The target was proteinase inhibitor I78 from Amnibacterium, possibly a single domain of the full protein: MTSDPRTWAAEHSAALVGLPSAAAEQEVEDAGLRPRIAGPDVVLTLEYRPDRITLVTDRAGLVTEVVPG

The starting binder was an antibody Fv: VH: EVQLVQSGAEVKKPGASVKVSCEASGYDSTSLLVNWVRQATGQGPEWMGWMVLRTGHTGYAQKFQGRVTLTGDTSISTAYMELSSLRSEDTAVYYCARLTTLDYDYNYYVADLWGRGTLVTVSS VL: DIVMTQSPSILSASVGDRVTITCRASQTIDNNLAWYQQKPAEAPKLLIYKASNLHSGVPSRFSGSGSGTEFTLTISSLQPDDFGIYYCQQNYRMKYNFGQGTKVEIK

Structure prediction before any mutation:
């Protein structure tokens, strides 16, 4: 069963924050969810995707926030 | 002007450990993502692992899992690679390299800046 | 672990020749491939990233192509400064496996 992205993000944020985004992407995919990378200059749509995890990064590409949808 | 300054050459006996340092100089070294690569004479480079200096997160190559430990000290902008249970096959030049993103692709990392290397010789 | 295999191991060519080096990945890495040049007693120098993008300061006679599992580095007109060893390196998902290298010698 694919994990609920809200529950998954709450459970995994602490472990993912500070990782390089490409490494964090692997963790999201292993959970059966779809990763999206949002760099510091990206303007996100308000669209919520029930199987997606958004990984927000700083300018070094390190994850700063794990957002469901 | 960012530089990676590595510690000096080491001579070790089989069974010992070695710890190579890599000091970053420059304006913002706390975001440093450090890759470690070694190269024996006449051989291709071997990737060992990466470490995020600010957070201590690591990723290790399978070959070195269990023998290599990557650490850092943010107060002196220095990354460390420690390799244990040394064998003669571990004789190599050890490089640190900065992994950086290019073209505003915050998900693609490549080594664009390399240290000069640290020769580690393991002999009985 | 992804294994990178280069061919040929040694390439002898004359100045002005077009040379091609190939690199095969044991599984798909999309375009996550870099090419490096290494001169004696130096660290590797980045030439190409994302399979086809020329790194800043690299001469335009260098080019890269490929995706998935098959990749090539081409030097359109070999110059004396181009002899050395060339390595491909996969960088998919923060793994950094290198090929075994291709030595380019001046005939």
């Amino acid at each position: 069963m694919t994990s609920d992205p809200r529950t998954w993000a709450a459970e995994h944020s602490a472990a993912l924050v500070g990782l390089p985004s490409a490494a964090a992407e692997q963790e999201v995919e292993d959970a059966g969810l779809r990763p999206r990378i949002a760099g510091p200059d990206v303007v996100l749509t308000l669209e919520y995707r029930p199987d997606r995890i958004t990984l927000v990064t700083d300018r070094a590409g390190l994850v700063t926030e794990v957002v469901p949808g | 002007e960012v530089q990676l300054v590595q510690s000096g050459a080491e001579v070790k006996k089989p069974g010992a450990s070695v710890k190579v340092s890599c000091e970053a100089s420059g304006y913002d070294s706390t975001s440093l993502l450090v890759n470690w690569v070694r190269q024996a004479t006449g051989q291709g480079p071997e990737w060992m692992g990466w470490m995020v200096l600010r957070t201590g997160h690591t990723g290790y190559a399978q070959k070195f899992q269990g023998r290599v430990t990557l650490t850092g000290d943010t107060s002196i902008s220095t990354a460390y690679m420690e390799l244990s249970s040394l064998r003669s096959e571990d004789t190599a030049v050890y490089y640190c390299a900065r992994l950086t993103t290019l073209d505003y692709d915050y998900n693609y990392y490549v080594a664009d800046l390399w240290g000069r290397g640290t020769l580690v010789t393991v002999s009985s | 672990d992804i294994v990178m295999t280069q061919s040929p191991s040694i390439l002898s060519a004359s100045v002005g020749d077009r040379v091609t080096i190939t690199c095969r990945a044991s599984q798909t890495i999309d375009n996550n491939l870099a090419w490096y040049q290494q001169k004696p007693a130096e660290a590797p120098k980045l030439l190409i990233y994302k399979a086809s993008n020329l790194h800043s300061g690299v001469p335009s006679r260098f080019s890269g192509s490929g995706s998935g599992t098959e990749f090539t580095l081409t030097i359109s007109s070999l110059q004396p400064d181009d002899f050395g060893i060339y390595y491909c390196q996969q960088n998919y998902r923060m793994k950094y496996n290198f090929g075994q290298g291709t030595k380019v010698e001046i005939k």

The site centred on a target loop, V17 to P20, and the helix that followed it, which presented S21, A22 and A23, then the polar E25, Q26 and E29. Alongside lay target I37, G39 and P40, and a turn running from D58 to L62. In the starting complex, the VH loops gathered around target P20, while the third VL loop lay against the helix.

Numbering is sequential along each chain and follows no antibody scheme. Binder residues are marked VH or VL, and unmarked residues belong to the target. Each mutant was built on and compared with the template, meaning the best design up to that point. Nothing here was measured: the structures and their effects on binding were computed, and are best read as plausible estimates.

## Mutant 1: VL M94Y

With VL M94Y, the predicted affinity for the target fell steeply. The methionine had rested against target P20, A22 and A23. Tyrosine kept the alanines and reached Q26 but left P20, and VH T55 lost its hydrogen bond and packing with target G18. A rigid ring was probably too bulky for a spot that suited an aliphatic chain, and may have shifted the binder. The starting design remained the template.

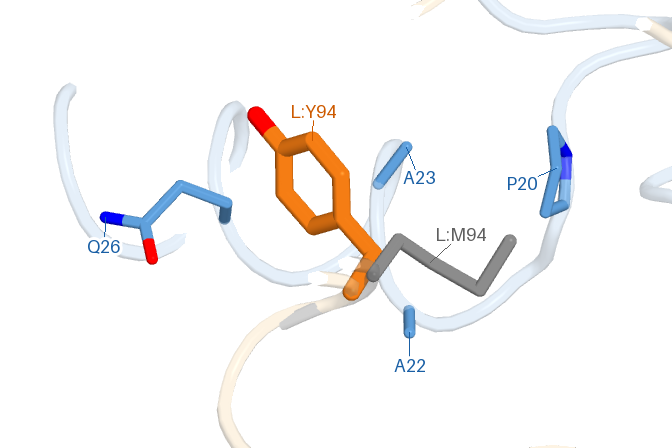
VL M94Y is shown with the old side chain in gray, the new one in orange, and target P20, A22, A23 and Q26 in blue. These views use one predicted model apiece and draw its polar contacts as dashes; the description keeps to bonds found in a majority of the models.

## Mutant 2: VH L33I + H57K

Applied to this binder, VH L33I + H57K was predicted to benefit binding. Isoleucine kept the leucine's contact with target P20 and added L62. The histidine had hydrogen-bonded to the backbone of target V17, whereas lysine reached the backbone of A14 and A15 while still lying along G18 and L19. VH Y106 also gained a hydrogen bond to target R59.

Fuller hydrophobic packing could have helped, as could an amino group near the carbonyls at a helix end, but neither swap was tested alone. Both entered the template.

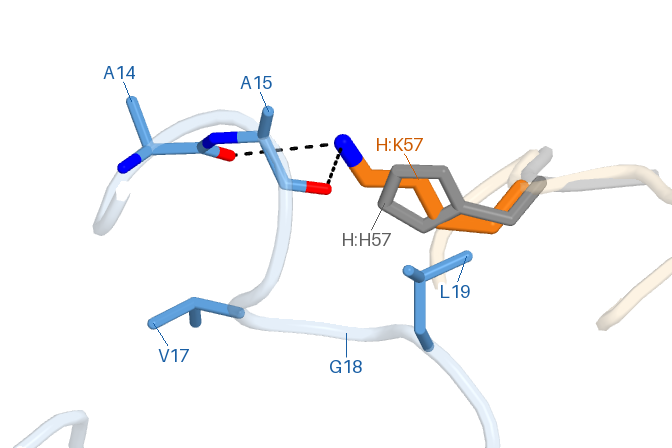
VH H57K is shown with target A14, A15, V17, G18 and L19.

## Mutant 3: VH W50L

Relative to the template, VH W50L seemed to strongly disfavor complex formation in the prediction. The tryptophan had covered target P20 and A23. The mutant could not be placed reliably on the target, so the leucine's contacts were unknown. Proline packs well against aromatic faces, and leucine presumably could not replace so broad a surface at the centre of the site. Tryptophan stayed.

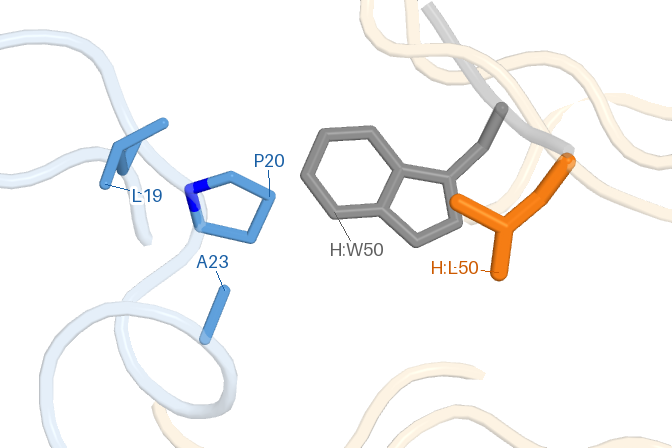
VH W50L is shown with target L19, P20 and A23.

## Mutant 4: VL R93K

The binder was changed by VL R93K, and predicted binding was impaired. In the template, arginine formed salt bridges with target E25 and E29 and lay against E25 and Q26. Lysine preserved the salt bridges and the Q26 contact, but no longer packed against E25. Charge alone therefore seemed insufficient, and arginine's broad, flat end may have covered the helix better. The swap was dropped.

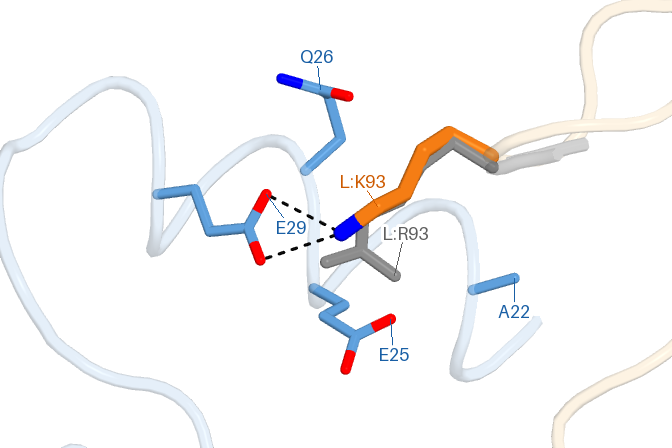
VL R93K is shown with target A22, E25, Q26 and E29.

## Mutant 5: VH T101V

The VH T101V swap boosted predicted affinity. This position in the third VH loop only grazed the target, at R59 and A60 as threonine and at A60 and G61 as valine. Nearby, VH Y106 gained contact with target G61, while VH N107 lost its hold on S21 and A22.

Exchanging a hydroxyl for a methyl may have suited the nonpolar surface of target A60, although these mixed changes did not clearly explain the gain. Valine was carried forward.

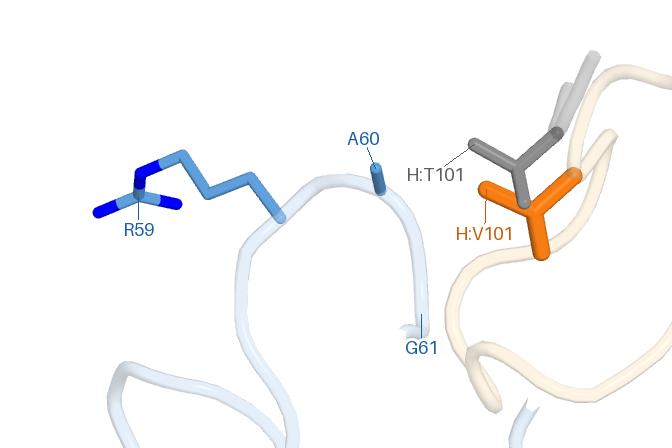
VH T101V is shown with target R59, A60 and G61.

## Mutant 6: VH Y106D

Versus the template, VH Y106D was predicted to bind worse. Tyrosine had spread across target G39, P40, R59 and G61, with its backbone hydrogen-bonded to S21. Aspartate made no lasting contact. A short, charged side chain probably could not span this shallow glycine and proline surface, and would have been costly to strip of water. The template kept its tyrosine.

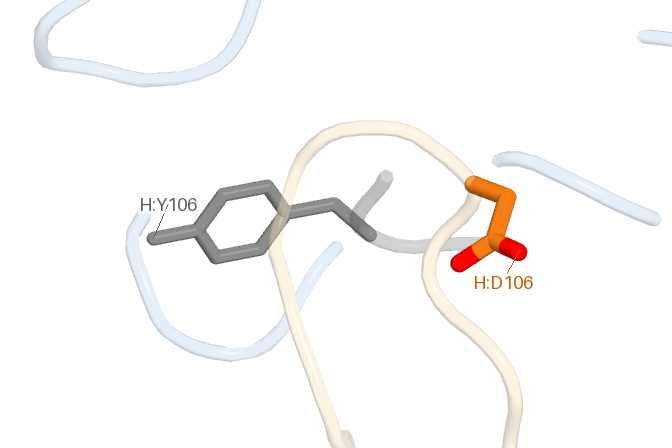
VH Y106D is shown with the old binder laid onto the new pose and no target residue near enough to draw.

## Mutant 7: VH I33W + T55F

With VH I33W + T55F, computed affinity fell sharply. Tryptophan touched target P20 and L62, as isoleucine had. Phenylalanine stayed against target G18 but lost the threonine's hydrogen bond to its backbone. Further off, VL R93 let go of target E25, VH Y109 traded a hydrogen bond to A60 for bonds to S21 and A22, and VH N107 regained contact with A22.

Such scattered changes suggested that the added bulk had disturbed the fit, though the blame could not be assigned to either swap. Neither was kept.

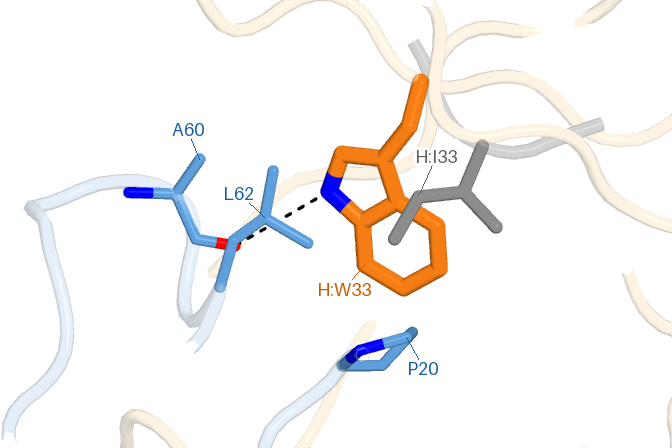
VH I33W is shown with target P20, A60 and L62.

## Mutant 8: VH Y109F

Applied to the template, VH Y109F was predicted to be beneficial. The ring stayed against target P20, A22 and G61, while the tyrosine's hydrogen bonds to the backbone of S21, A60 and G61 disappeared. VH Y106 also lost contact with target G61.

A buried hydroxyl must give up its bonds to water, and its new partners do not always repay that cost. That may have been the case here, with the ring supplying the useful contact. Phenylalanine joined the template.

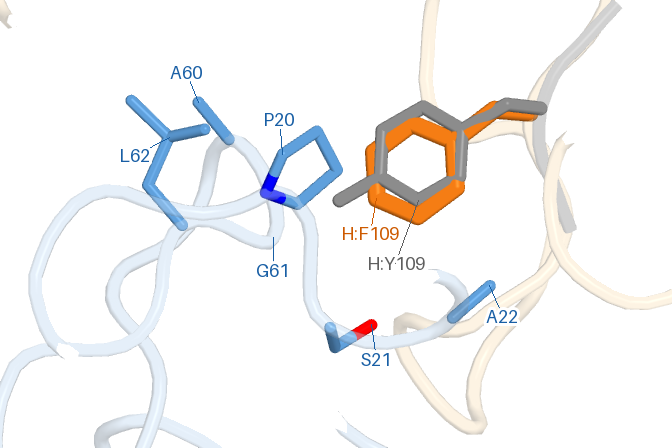
VH Y109F is shown with target P20, S21, A22, A60, G61 and L62.

## Mutant 9: VH R54K + F109G

Relative to the template, VH R54K + F109G was predicted to heavily disfavor the complex. Lysine did not maintain the arginine's salt bridge to target D58, and glycine lost all the ring's packing against P20, A22 and G61. VH I33 also slipped off target L62, and VH Y106 off S21 and G39. A cavity and a looser loop where the ring had been were plausible causes, but this pair did not separate the swaps. Both were discarded.

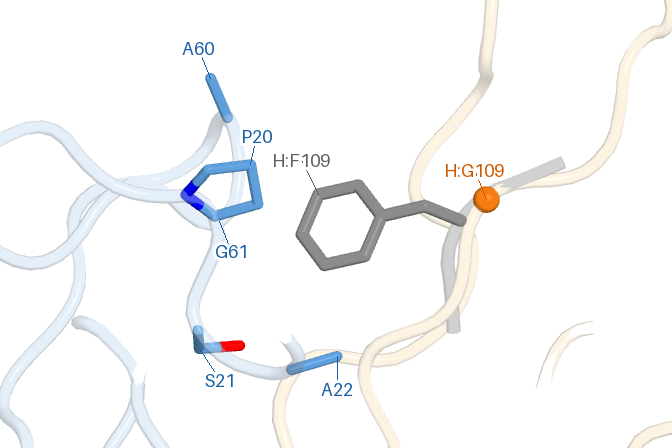
VH F109G is shown with target P20, S21, A22, A60 and G61.

## Mutant 10: VH D28T

The binder was changed by VH D28T, with no net effect on predicted binding. Neither aspartate nor threonine at this position in the first VH loop stayed in contact with the target, so the lost charge probably had little to act on. The template was unchanged.

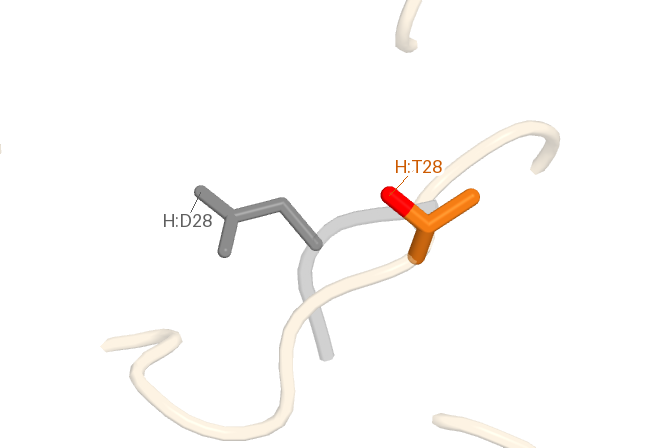
VH D28T is shown with no target residue close enough to draw.

## Mutant 11: VH T100V

The VH T100V swap spared predicted affinity. Neither side chain engaged the target consistently. The same chemical change had helped next door at VH position 101, which lay within reach of the target, so location presumably made the difference. Threonine was retained.

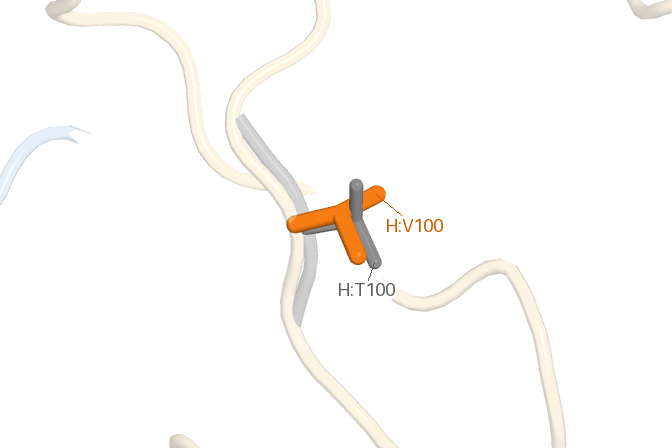
VH T100V is shown without target residues, as none lay near enough.

## Mutant 12: VH N107R + VL M94I

Versus the template, VH N107R + VL M94I was expected to bind about equally well. Arginine replaced the asparagine's hydrogen bond to target E25 with a salt bridge and reached I37. Isoleucine covered target P20, A22 and A23, just as methionine had. Smaller contacts shifted around VH T55, VH K57 and VL R93.

Exposed salt bridges often gain little over contact with water, and isoleucine looked a fair substitute for methionine, although opposing effects could have cancelled. The pair was not adopted.

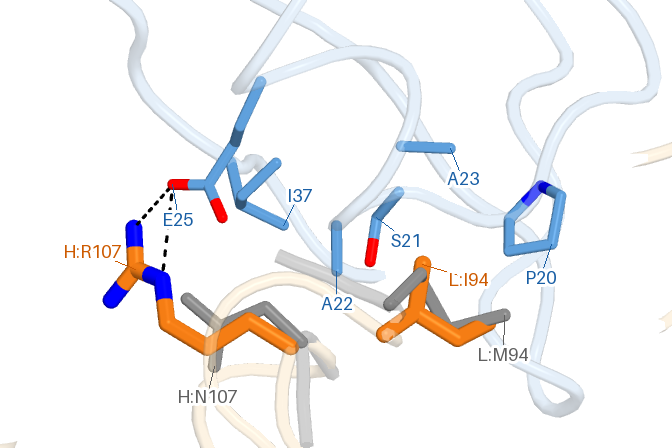
VH N107R + VL M94I is shown with target P20, S21, A22, A23, E25 and I37.

## Mutant 13: VH S31D

With VH S31D, modelled affinity stayed about where it was. Serine had brushed target A60 and L62. Aspartate settled against A60 but brought its negative charge near target D58. Packing and repulsion may have offset each other, or both may have been weak at this edge of the site. Serine stayed.

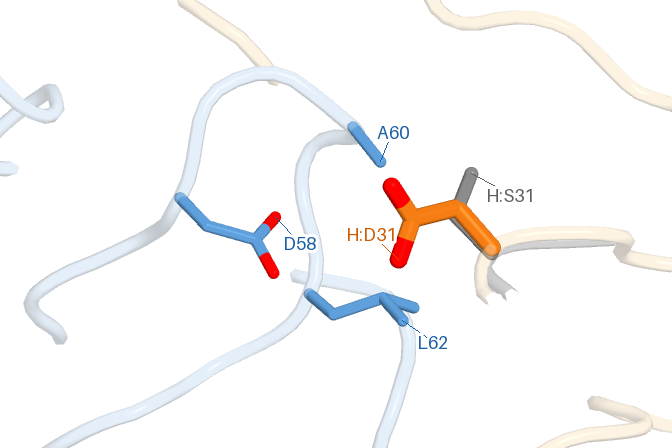
VH S31D is shown with target D58, A60 and L62.

## Mutant 14: VH R54L

Applied to this binder, VH R54L was predicted to be neutral. The salt bridge to target D58 vanished, and leucine found no stable partner. VH N107 gained packing against target E25 and I37, while VH V101 lost its packing against A60.

The salt bridge thus appeared dispensable, which pointed to VH F109G as the likelier source of the loss in mutant 9. The template kept arginine.

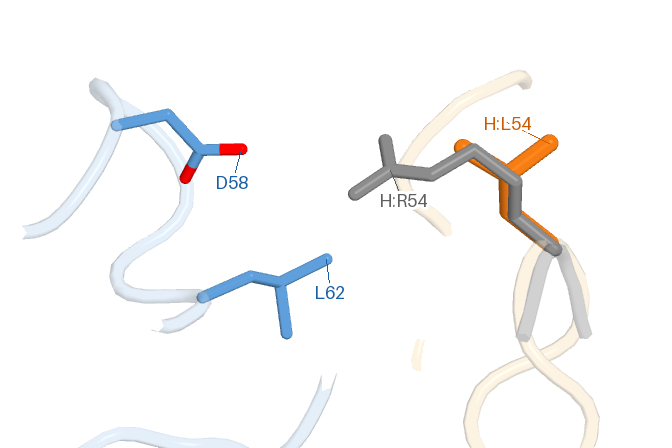
VH R54L is shown with target D58 and L62.

## Mutant 15: VH K57A + F109L

Relative to the template, VH K57A + F109L seemed to disfavor the modelled complex. Alanine lost the lysine's hydrogen bonds to target A14 and A15 and only skimmed G18 and L19. Leucine held target P20 but not the ring's other partners, A22 and G61. VH I33 left target P20 and VH T55 lost its bond to G18, though VH N107 regained S21 and A22. Either shortened side chain could have explained the decline, and neither was kept.

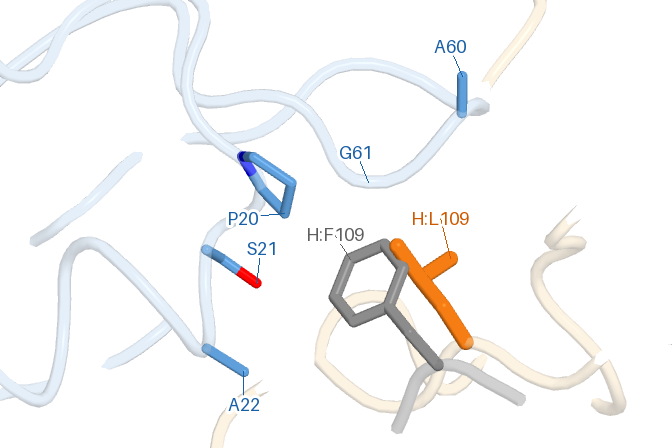
VH F109L is shown with target P20, S21, A22, A60 and G61.

## Mutant 16: VH T55S

The binder was changed by VH T55S, and no net effect on binding was predicted. Like threonine, serine lay against target G18 and hydrogen-bonded to its backbone. VH N107 added some packing against target E25. The hydroxyl seemed to do the work at VH position 55, with the methyl contributing little. The template stood.

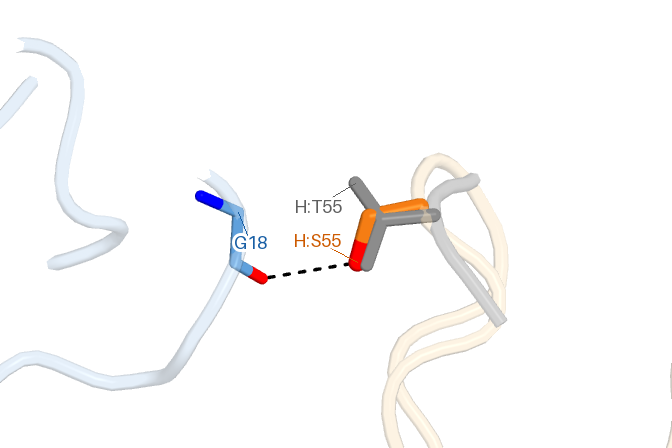
VH T55S is shown with target G18.

## Mutant 17: VH V101L + N107S

The VH V101L + N107S swaps left computed affinity essentially intact. Leucine rested on target A60, as valine did in this template. Serine gave up the asparagine's hydrogen bond to target E25 and made only glancing contact with S21, A22, E25 and I37. Unless the swaps compensated for each other, that bond was probably worth little. Neither was carried forward.

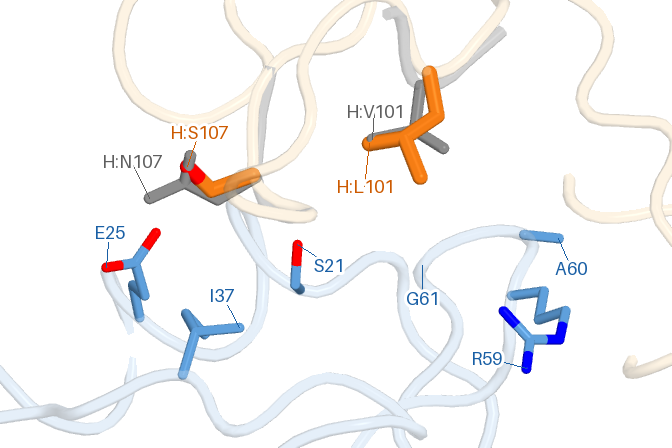
VH V101L + N107S is shown with target S21, E25, I37, R59, A60 and G61.

## Mutant 18: VH S31D + VL R93Y

Versus the template, VH S31D + VL R93Y was predicted to bind about as well. Aspartate again turned the serine's light touch into packing on target A60, close to the like charge of D58. Tyrosine lost the arginine's salt bridges but lay across target E25, Q26 and E29, and VH N107 recovered contacts with S21 and A22.

Since VH S31D had been neutral alone, tyrosine seemed an adequate replacement for arginine. Given the poorer result with lysine, flat coverage of the helix may have mattered more than charge. The template was left as it was.

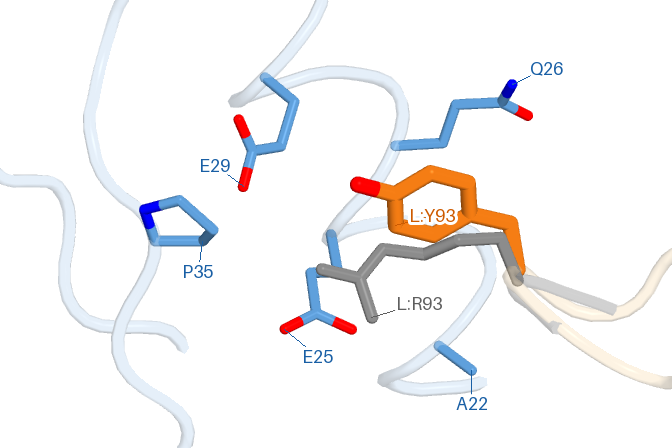
VL R93Y is shown with target A22, E25, Q26, E29 and P35.

## The resulting design

The best design carried VH L33I + H57K + T101V + Y109F with VL unchanged, and was predicted to bind far better than the start, through a confidently modelled interface: VH: EVQLVQSGAEVKKPGASVKVSCEASGYDSTSLIVNWVRQATGQGPEWMGWMVLRTGKTGYAQKFQGRVTLTGDTSISTAYMELSSLRSEDTAVYYCARLTVLDYDYNYFVADLWGRGTLVTVSS VL: DIVMTQSPSILSASVGDRVTITCRASQTIDNNLAWYQQKPAEAPKLLIYKASNLHSGVPSRFSGSGSGTEFTLTISSLQPDDFGIYYCQQNYRMKYNFGQGTKVEIK

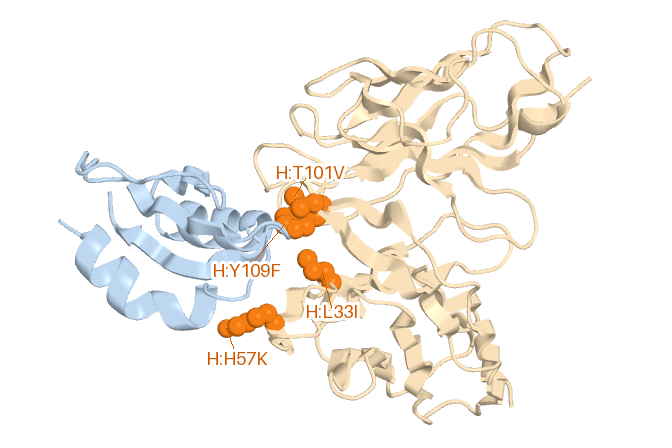
The whole final complex is shown with the target in pale blue, the binder in pale orange, and the side chains that differ from the start as orange spheres.

Above all, the predictions favored a snug hydrophobic enclosure of target P20. This meant tryptophan at VH 50, phenylalanine in preference to tyrosine at VH 109, and moderately sized aliphatic residues at VH 33 and VL 94, alongside the untested VH V52. Around that core they favored an aromatic ring at VH 106, a nonpolar residue at VH 101, and a broad side chain such as arginine or tyrosine at VL 93. Lysine at VH 57 and a small hydroxyl residue at VH 55 suited the target's exposed backbone, although that evidence, like the evidence for VH 33, came mostly from paired swaps.

VH positions 28, 31, 54, 100 and 107 appeared tolerant, and salt bridges seemed to count for less than shape. The changes to avoid, on these predictions, were replacing the rings at VH 50, 106 and 109 with smaller side chains, putting lysine at VL 93, and crowding the interface with new rings at VL 94 or at VH 33 and 55 together.